The target is Immunity protein 8 from Actinomycetes, possibly a single domain of it: MARGTLIAESLEVGTVINDLPLRVHRLERVRPENISPEQTAAGTPAEWTLLFFDVADEDAERLADVLSGSLYSFGWYVDFATADETFVVFARRVFRYPSGDAAGRSEAQAYALSVGVPLSQTDW

The starting binder is a nanobody (VHH) of 116 residues: QLQLVESGGGLVQAGGSLRLSCTASGSVSVSGWFRQGPGKEREFVAVIIVKSGTTIYVDSVKGRFTISRDNAKNTLYLQMNSLKSEDTAVYYCAAISSSDSSKIYWGKGTRVTVSS

The two are predicted to dock like this:
Amino acid sequence: MARGTLIAESLEVGTVINDLPLRVHRLERVRPENISPEQTAAGTPAEWTLLFFDVADEDAERLADVLSGSLYSFGWYVDFATADETFVVFARRVFRYPSGDAAGRSEAQAYALSVGVPLSQTDW
Amino acid sequence: QLQLVESGGGLVQAGGSLRLSCTASGSVSVSGWFRQGPGKEREFVAVIIVKSGTTIYVDSVKGRFTISRDNAKNTLYLQMNSLKSEDTAVYYCAAISSSDSSKIYWGKGTRVTVSS
């Protein structure tokens, strides 16, 4: 079972996710304290809707592909992990590596820096 | 704690070249350069993954700037060619420690001024 958090405001207007067995088990409305100056300059909303979800491991790759096509292109990501792998999803880019793999994590972190995601928000 | 010390900033004429250096006090896994121009937010310039040598650049510097490392000296470089007035900024070295990969460390910055 892959577990993650989706910020609804990270999705482009017009996004539709169908036929994915995504279980939302917690919803929070928050005013995040750690929005970076880069995110603020890119228009990141001051209020977020957090969706905490589960998805079956066999659906993880499909979820990653759908999210990568739906995320706004700067400053947003979604991460989740199956039993064996970590997925870090950016707009039009999916990083997938064995959980704990330092080389894979470094690749995702370098990309995150290039697209305005501060590492203080990336406890992957 | 990882410390980063930049050098190489200065005043240069448009079209000129400059090389920035950043020496780290400990082992790094990812390192790169950011810059902050007058009245602007800090922006990404370039990054290099230490083990693979993979590099990423912001589009506005591609073909003009080259990021590199001397691993024996634990030193990061930014070779800046064909400098333009819009490259005027304080340039910051940034790195991820090999031992604490959840935190980014920053240098104090080095000023680059490109004059006409």

The site centers on a target helix that includes R105 through S114. Binder residues V30, V47 and I49 gather around the target's small A110, while the binder's F34, F44 and I56 cover target residues Y111, L113 and S114. Beyond the helix, binder I96 and I104 meet L119 in a target loop. On the polar side, binder S101 hydrogen-bonds to target R105 and Q109, and binder R42 forms a salt bridge with target E38 on another helix.

All structures and binding effects described here come from computation, not from measurement. Residues are numbered sequentially along each chain, without an antibody numbering scheme. Every substitution is in the binder, and each variant is compared with its parent, the best design up to that point.

What does S29->Y + S101->L do to the starting design?

Prediction: The variant ranks far worse. In the parent, S29 only grazes target S106, while S101 hydrogen-bonds to target R105 and, through the backbone, to Q109. With both serines replaced by bulky residues, the binder can no longer be placed on the target with confidence. Crowding or the loss of a polar contact could be responsible, but this pair alone cannot assign the blame.

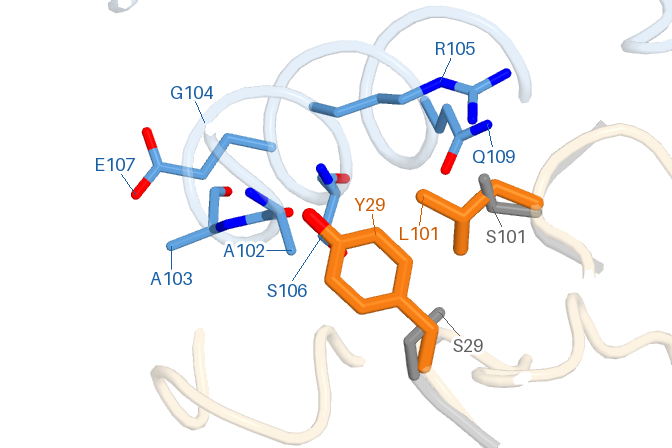
S29->Y + S101->L is laid onto the parent's pose near target R105, S106 and Q109, with old side chains in gray, new ones in orange and target residues in blue. Only one of the repeated predictions is pictured each time, with dashes for its possible hydrogen bonds; the description keeps to bonds found in a majority of the models.

How do two threonines fare, in I56->T + S101->T?

Prediction: Predicted binding is greatly reduced. The parent's I56 rests against target Y111 and S114, and threonine offers less nonpolar surface for that job. At 101, threonine keeps a hydroxyl but adds a methyl branch next to the backbone. Either change might disturb the fit, and the variant has no reliable pose that could tell them apart.

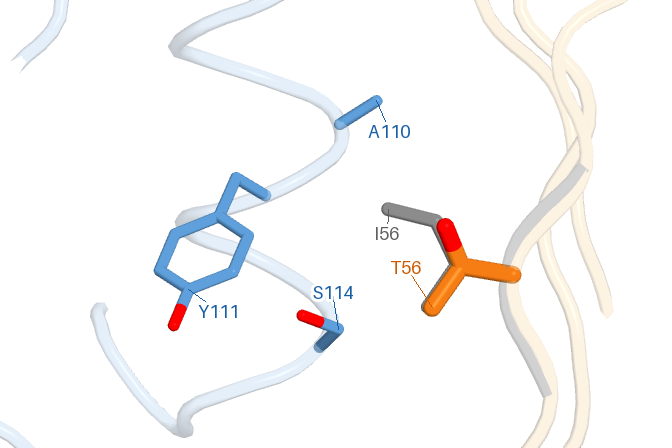
I56->T is overlaid on the parent's pose beside target A110, Y111 and S114.

What happens with I56->L on its own?

Prediction: This substitution is predicted to weaken binding sharply. The contacts of I56 with target Y111 and S114 give way to an uncertain binding geometry. Leucine matches isoleucine in size and is similarly hydrophobic, but it branches one carbon farther from the backbone. That suggests the shape of the side chain matters here, beyond its greasiness.

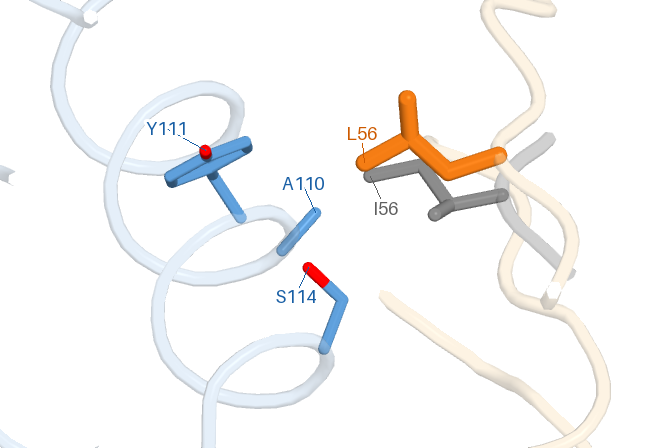
I56->L is shown with target A110, Y111 and S114.

And what about S101->L alone?

Prediction: It ranks far lower than the parent. Serine's hydrogen bonds to target R105 and Q109 are replaced by no dependable pose at all, so this substitution is harmful even without tyrosine at 29. A plausible reading is that a large nonpolar group sits poorly against these polar target side chains.

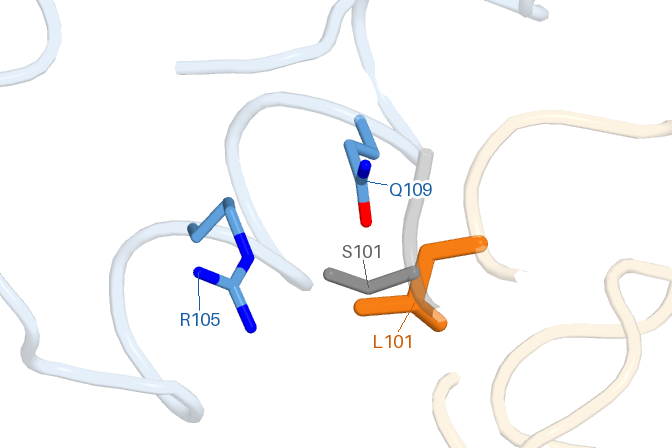
S101->L appears next to target R105 and Q109.

How does I49->M change things?

Prediction: The variant is predicted to bind much worse. I49 lies against target S106, E107 and A110, in the middle of the helix face, whereas the methionine variant cannot be docked convincingly. Methionine is longer and more flexible, and it may need room that this close approach does not offer.

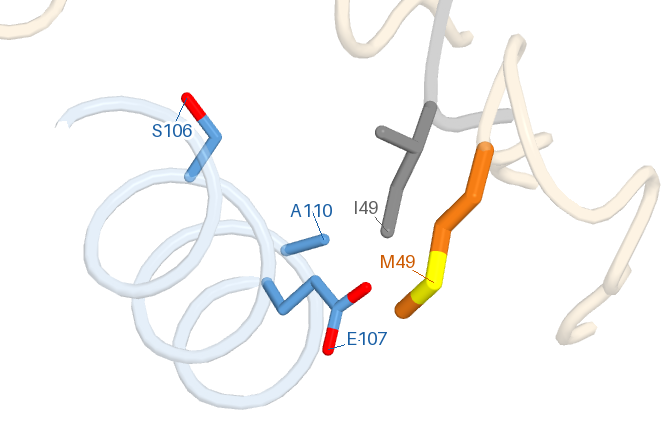
I49->M is drawn with target S106, E107 and A110.

What comes of K51->S + A94->I?

Prediction: This pair ranks better and becomes the parent. Neither K51 nor A94 holds a steady contact with the target, while the new S51 brushes target A103 and I94 just reaches target L113. Elsewhere, binder S52 gains a hydrogen bond to target E107, although binder E41 leaves target A41 and binder I49 leaves target S106.

Isoleucine may extend the hydrophobic patch, and removing the long lysine may help its neighbor settle. Because the substitutions arrive together, neither can take the credit alone.

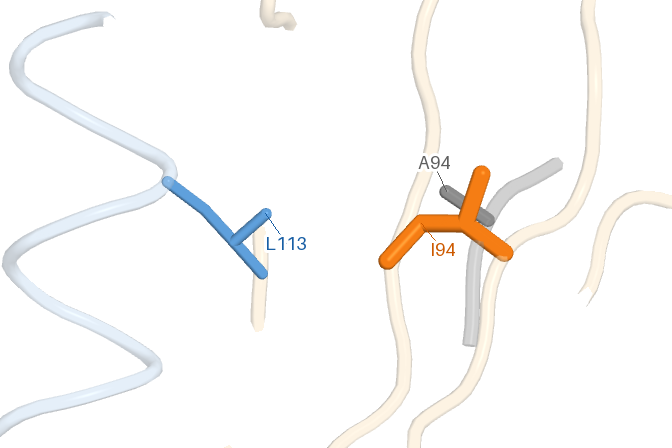
A94->I is shown beside target L113.

On this parent, what is the effect of V47->Y?

Prediction: Predicted binding drops steeply. V47 sits against target A110, and with tyrosine in its place no trustworthy pose emerges. An alanine on a helix lets a partner come very close, so a large aromatic ring here probably holds the two surfaces apart.

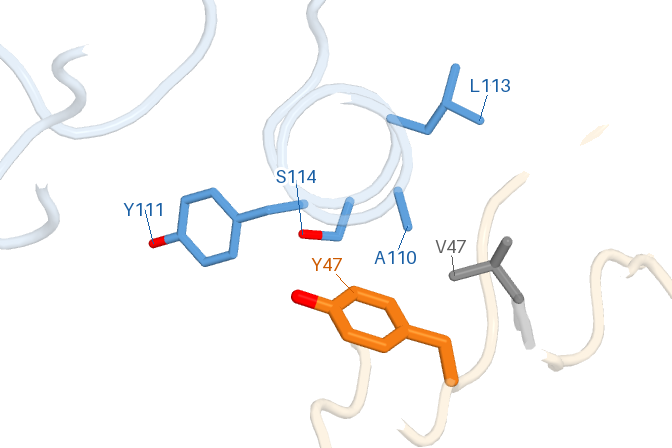
V47->Y is seen among target A110, Y111, L113 and S114.

Where does V30->I + S52->F rank?

Prediction: It ranks far below the parent. Before the change, V30 touches target S106 and A110, and S52 hydrogen-bonds to target E107. Afterward, the binder's position is too uncertain to read contacts from. Phenylalanine cannot supply serine's hydroxyl and would put a nonpolar ring near a charged group, which makes it a suspect, though this variant does not isolate it.

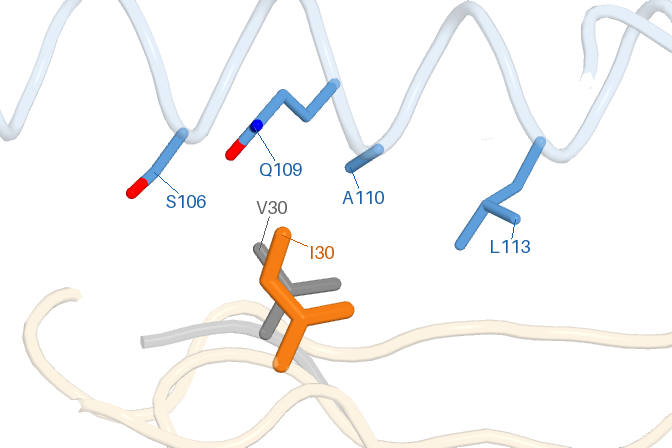
The V30->I half of the pair is shown with target S106, Q109, A110 and L113.

What if the side chain at 101 is removed, with S101->G?

Prediction: Predicted binding is essentially unchanged, and the parent stays. Glycine still hydrogen-bonds to target R105 and Q109, now using the backbone for both. Binder I49 regains target S106, while binder E41 loses a contact with target P37. The serine hydroxyl therefore looks dispensable, and leucine's problem here is more likely its bulk or nonpolar character.

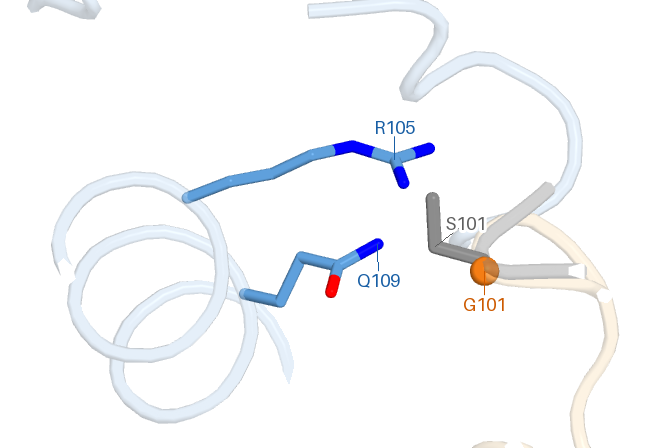
S101->G is pictured with target R105 and Q109.

How does the design respond to S29->F?

Prediction: The substitution is predicted to weaken binding severely. S29 makes only a glancing contact with target S106, yet phenylalanine leaves the complex without a well-defined arrangement. That faint original contact does not explain so large an effect. The ring might crowd the helix or alter the binder loop that also carries V30.

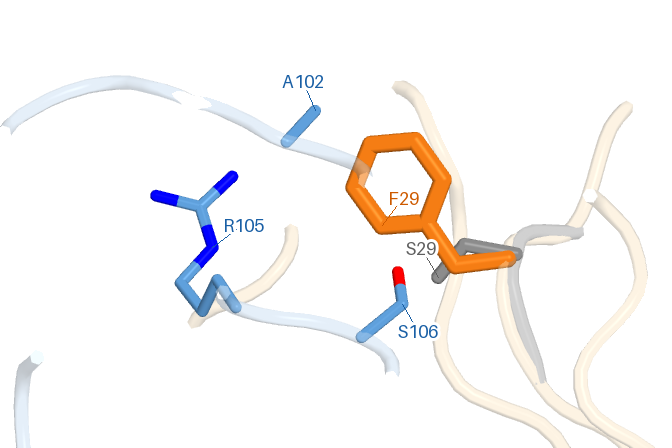
S29->F is placed on the parent's pose near target A102, R105 and S106.

One position along, what does V30->Q do?

Prediction: This variant ranks much worse. Valine provides a compact nonpolar surface against target S106 and A110, and the glutamine variant yields no credible placement. Glutamine is longer and ends in an amide that needs hydrogen-bond partners, which probably makes it a poor match for the methyl group of an alanine.

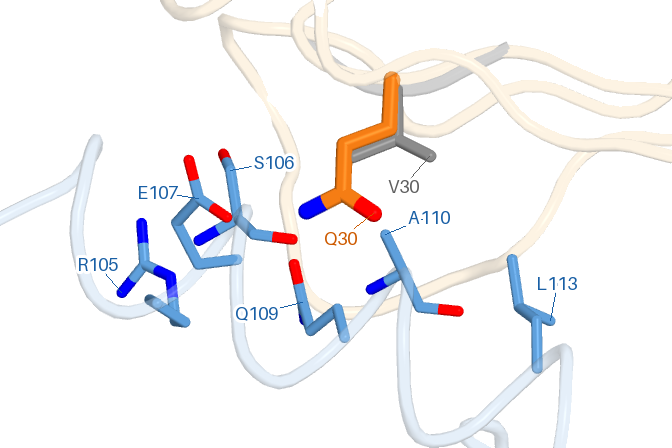
V30->Q is superimposed on the parent's pose, with target S106, Q109 and A110 among the residues drawn.

What is the result of S29->E + S51->Y?

Prediction: The pair ranks about level with the parent and is not carried forward. Both serines have only marginal contact with the target. In their place, E29 forms a salt bridge with target R105 and Y51 lies against target A102 and A103, while binder I49 picks up target S106 again.

Added contacts do not always improve a design. At the rim of an interface, their benefit may be canceled by the cost of shedding water and immobilizing side chains.

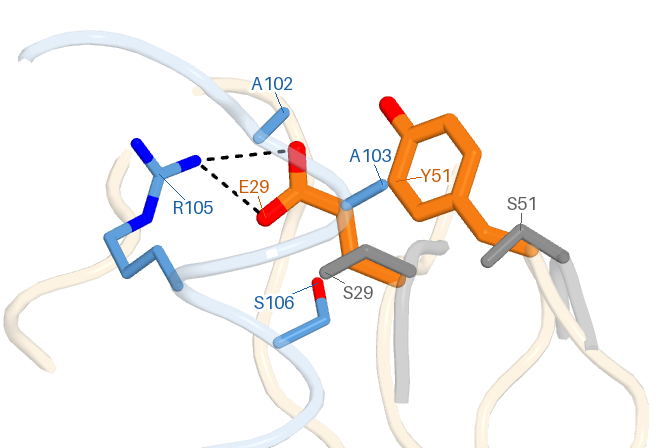
S29->E + S51->Y is displayed with target A102, A103, R105 and S106.

What follows from I104->G?

Prediction: Predicted binding is greatly improved, and this variant is the new parent. I104 presses against target L119, which glycine hardly reaches. The other changes are spread across the interface: binder R42 gains packing and a backbone hydrogen bond with target E38, and binder I49 recovers target S106. Meanwhile, binder S52 loses its hydrogen bond to target E107, and binder S101 loses its bonds to target R105 and Q109.

These exchanges do not by themselves explain the size of the gain. Removing the side chain may relieve crowding, or glycine's flexible backbone may let the loop and the whole binder seat differently.

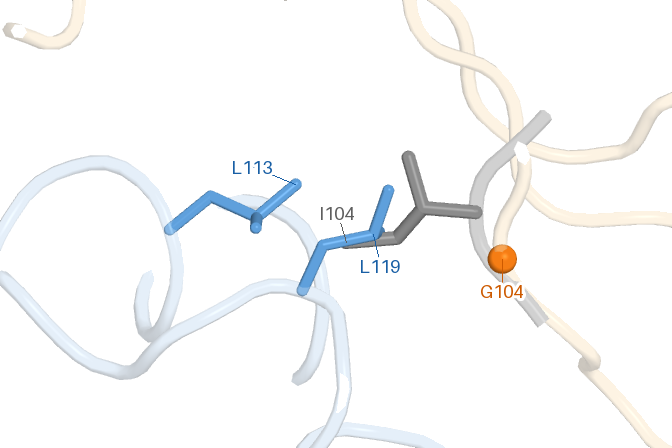
I104->G is shown near target L113 and L119.

With that glycine in place, how does V47->W fare?

Prediction: The variant is predicted to bind far worse. Valine's contact with target A110 is exchanged for a complex with no settled geometry. Tyrosine and tryptophan give the same result on different parents, supporting the inference that position 47 has too little space for a large ring.

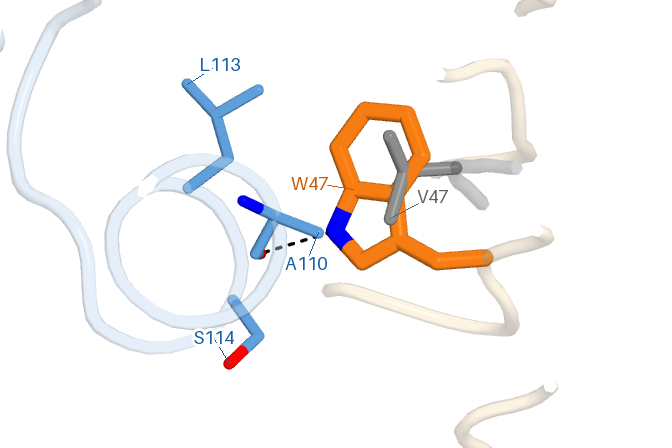
V47->W is drawn beside target A110, L113 and S114.

What about I49->L + G104->I?

Prediction: It ranks much lower. L49 keeps target E107 and A110 but loses S106, and the restored I104 leans on target L119 again. The hydrogen bonds from binder S101 to target R105 and Q109 return. Target E38 loses its backbone hydrogen bond with binder R42, along with its contact with the like-charged binder E41.

Much of this reverses the changes seen with I104->G, so the returning isoleucine could account for the drop. The effect of leucine at 49 remains unresolved.

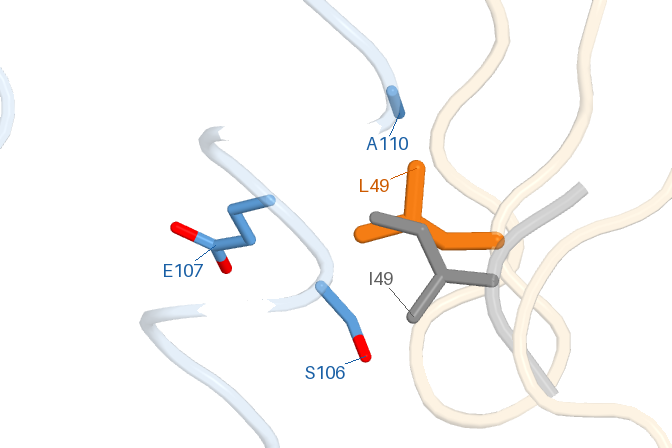
The I49->L half of the pair appears with target S106, E107 and A110.

What does V30->I do by itself?

Prediction: The ranking hardly moves, so the parent keeps valine. Isoleucine retains target S106 and A110 and also reaches Q109, while binder S102 loses its hydrogen bond to that same glutamine. Position 30 seems to accept a slightly larger branched hydrophobe. This points toward S52->F as the trouble in the earlier pair, although the parent has changed since then.

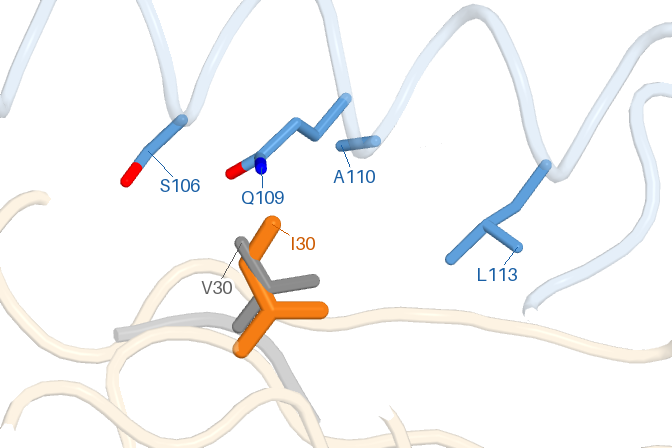
V30->I is viewed against target S106, Q109, A110 and L113.

How does S102->G compare with the parent?

Prediction: Predicted binding is about the same, and serine is retained. S102 hydrogen-bonds to target R105 and Q109, whereas glycine only skims target Q109 and D123. Those bonds apparently add little net stability, perhaps because water can satisfy the same polar groups.

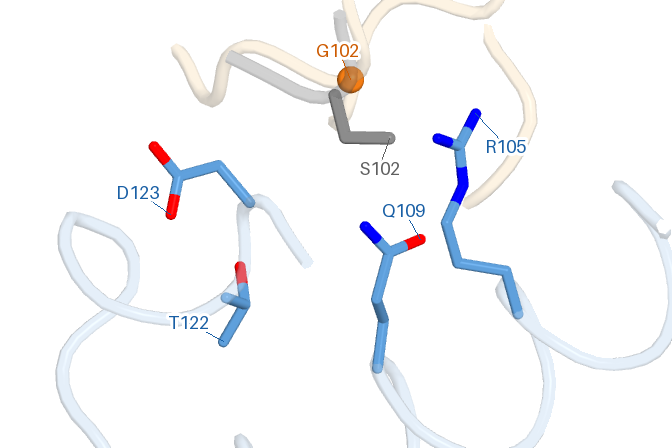
S102->G is shown with target R105, Q109, T122 and D123.

What is the effect of I49->V?

Prediction: This substitution is predicted to strengthen binding, and it is kept. Valine holds on to target S106 and E107 but gives up isoleucine's contact with A110. Binder S52 and T54 both gain hydrogen bonds to target E107, and binder S102 comes to rest against target D123. Trimming one carbon may let the neighboring polar residues approach the helix, an idea that also fits the poor result with the longer methionine.

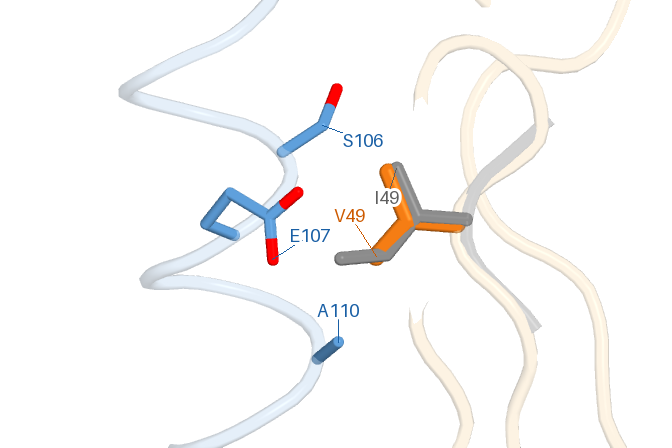
I49->V is pictured beside target S106, E107 and A110.

The best design overall carries I49->V + K51->S + A94->I + I104->G. It ranks far better than the start, and its interface is predicted with confidence.

Its sequence is: QLQLVESGGGLVQAGGSLRLSCTASGSVSVSGWFRQGPGKEREFVAVIVVSSGTTIYVDSVKGRFTISRDNAKNTLYLQMNSLKSEDTAVYYCIAISSSDSSKGYWGKGTRVTVSS

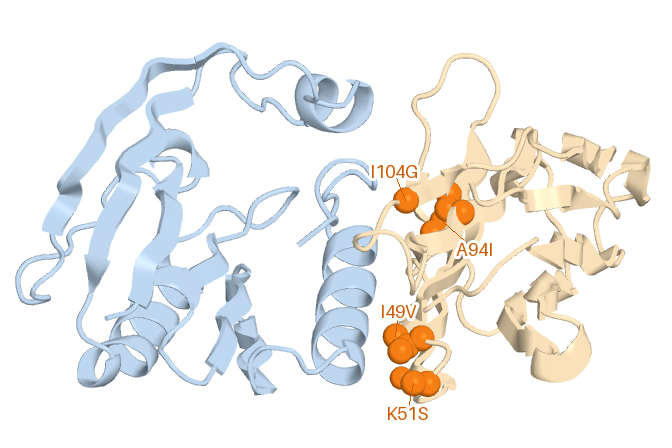
The whole final complex is shown with the target in pale blue, the binder in pale orange and the side chains that differ from the start as orange spheres.

For this target, the predictions favor compact, branched hydrophobic side chains against the main helix. That means valine or isoleucine at binder position 30 and valine at 47 around target A110, valine at 49 against target S106 and E107, and isoleucine at 56 against target Y111 and S114. In the best design, binder F34 and F44 cover target L113, binder I94, I96 and W106 surround target L119, and binder E41 and R42 meet target E38. Of these last positions, only 94 is varied, and only together with 51.

Around that core, the favored design uses small residues. Binder S52 and T54 offer hydrogen bonds to target E107, serine or glycine serves at 101 and 102, and glycine at 104 is strongly preferred to isoleucine. Extra rim contacts from 29 and 51 together bring no clear predicted benefit.

The predictions argue against large rings at 47, phenylalanine at 29 and probably at 52, glutamine at 30, methionine at 49, and leucine at 56 or 101. Overall, they favor a close, uncrowded fit to the helix over larger side chains that reach for more of it.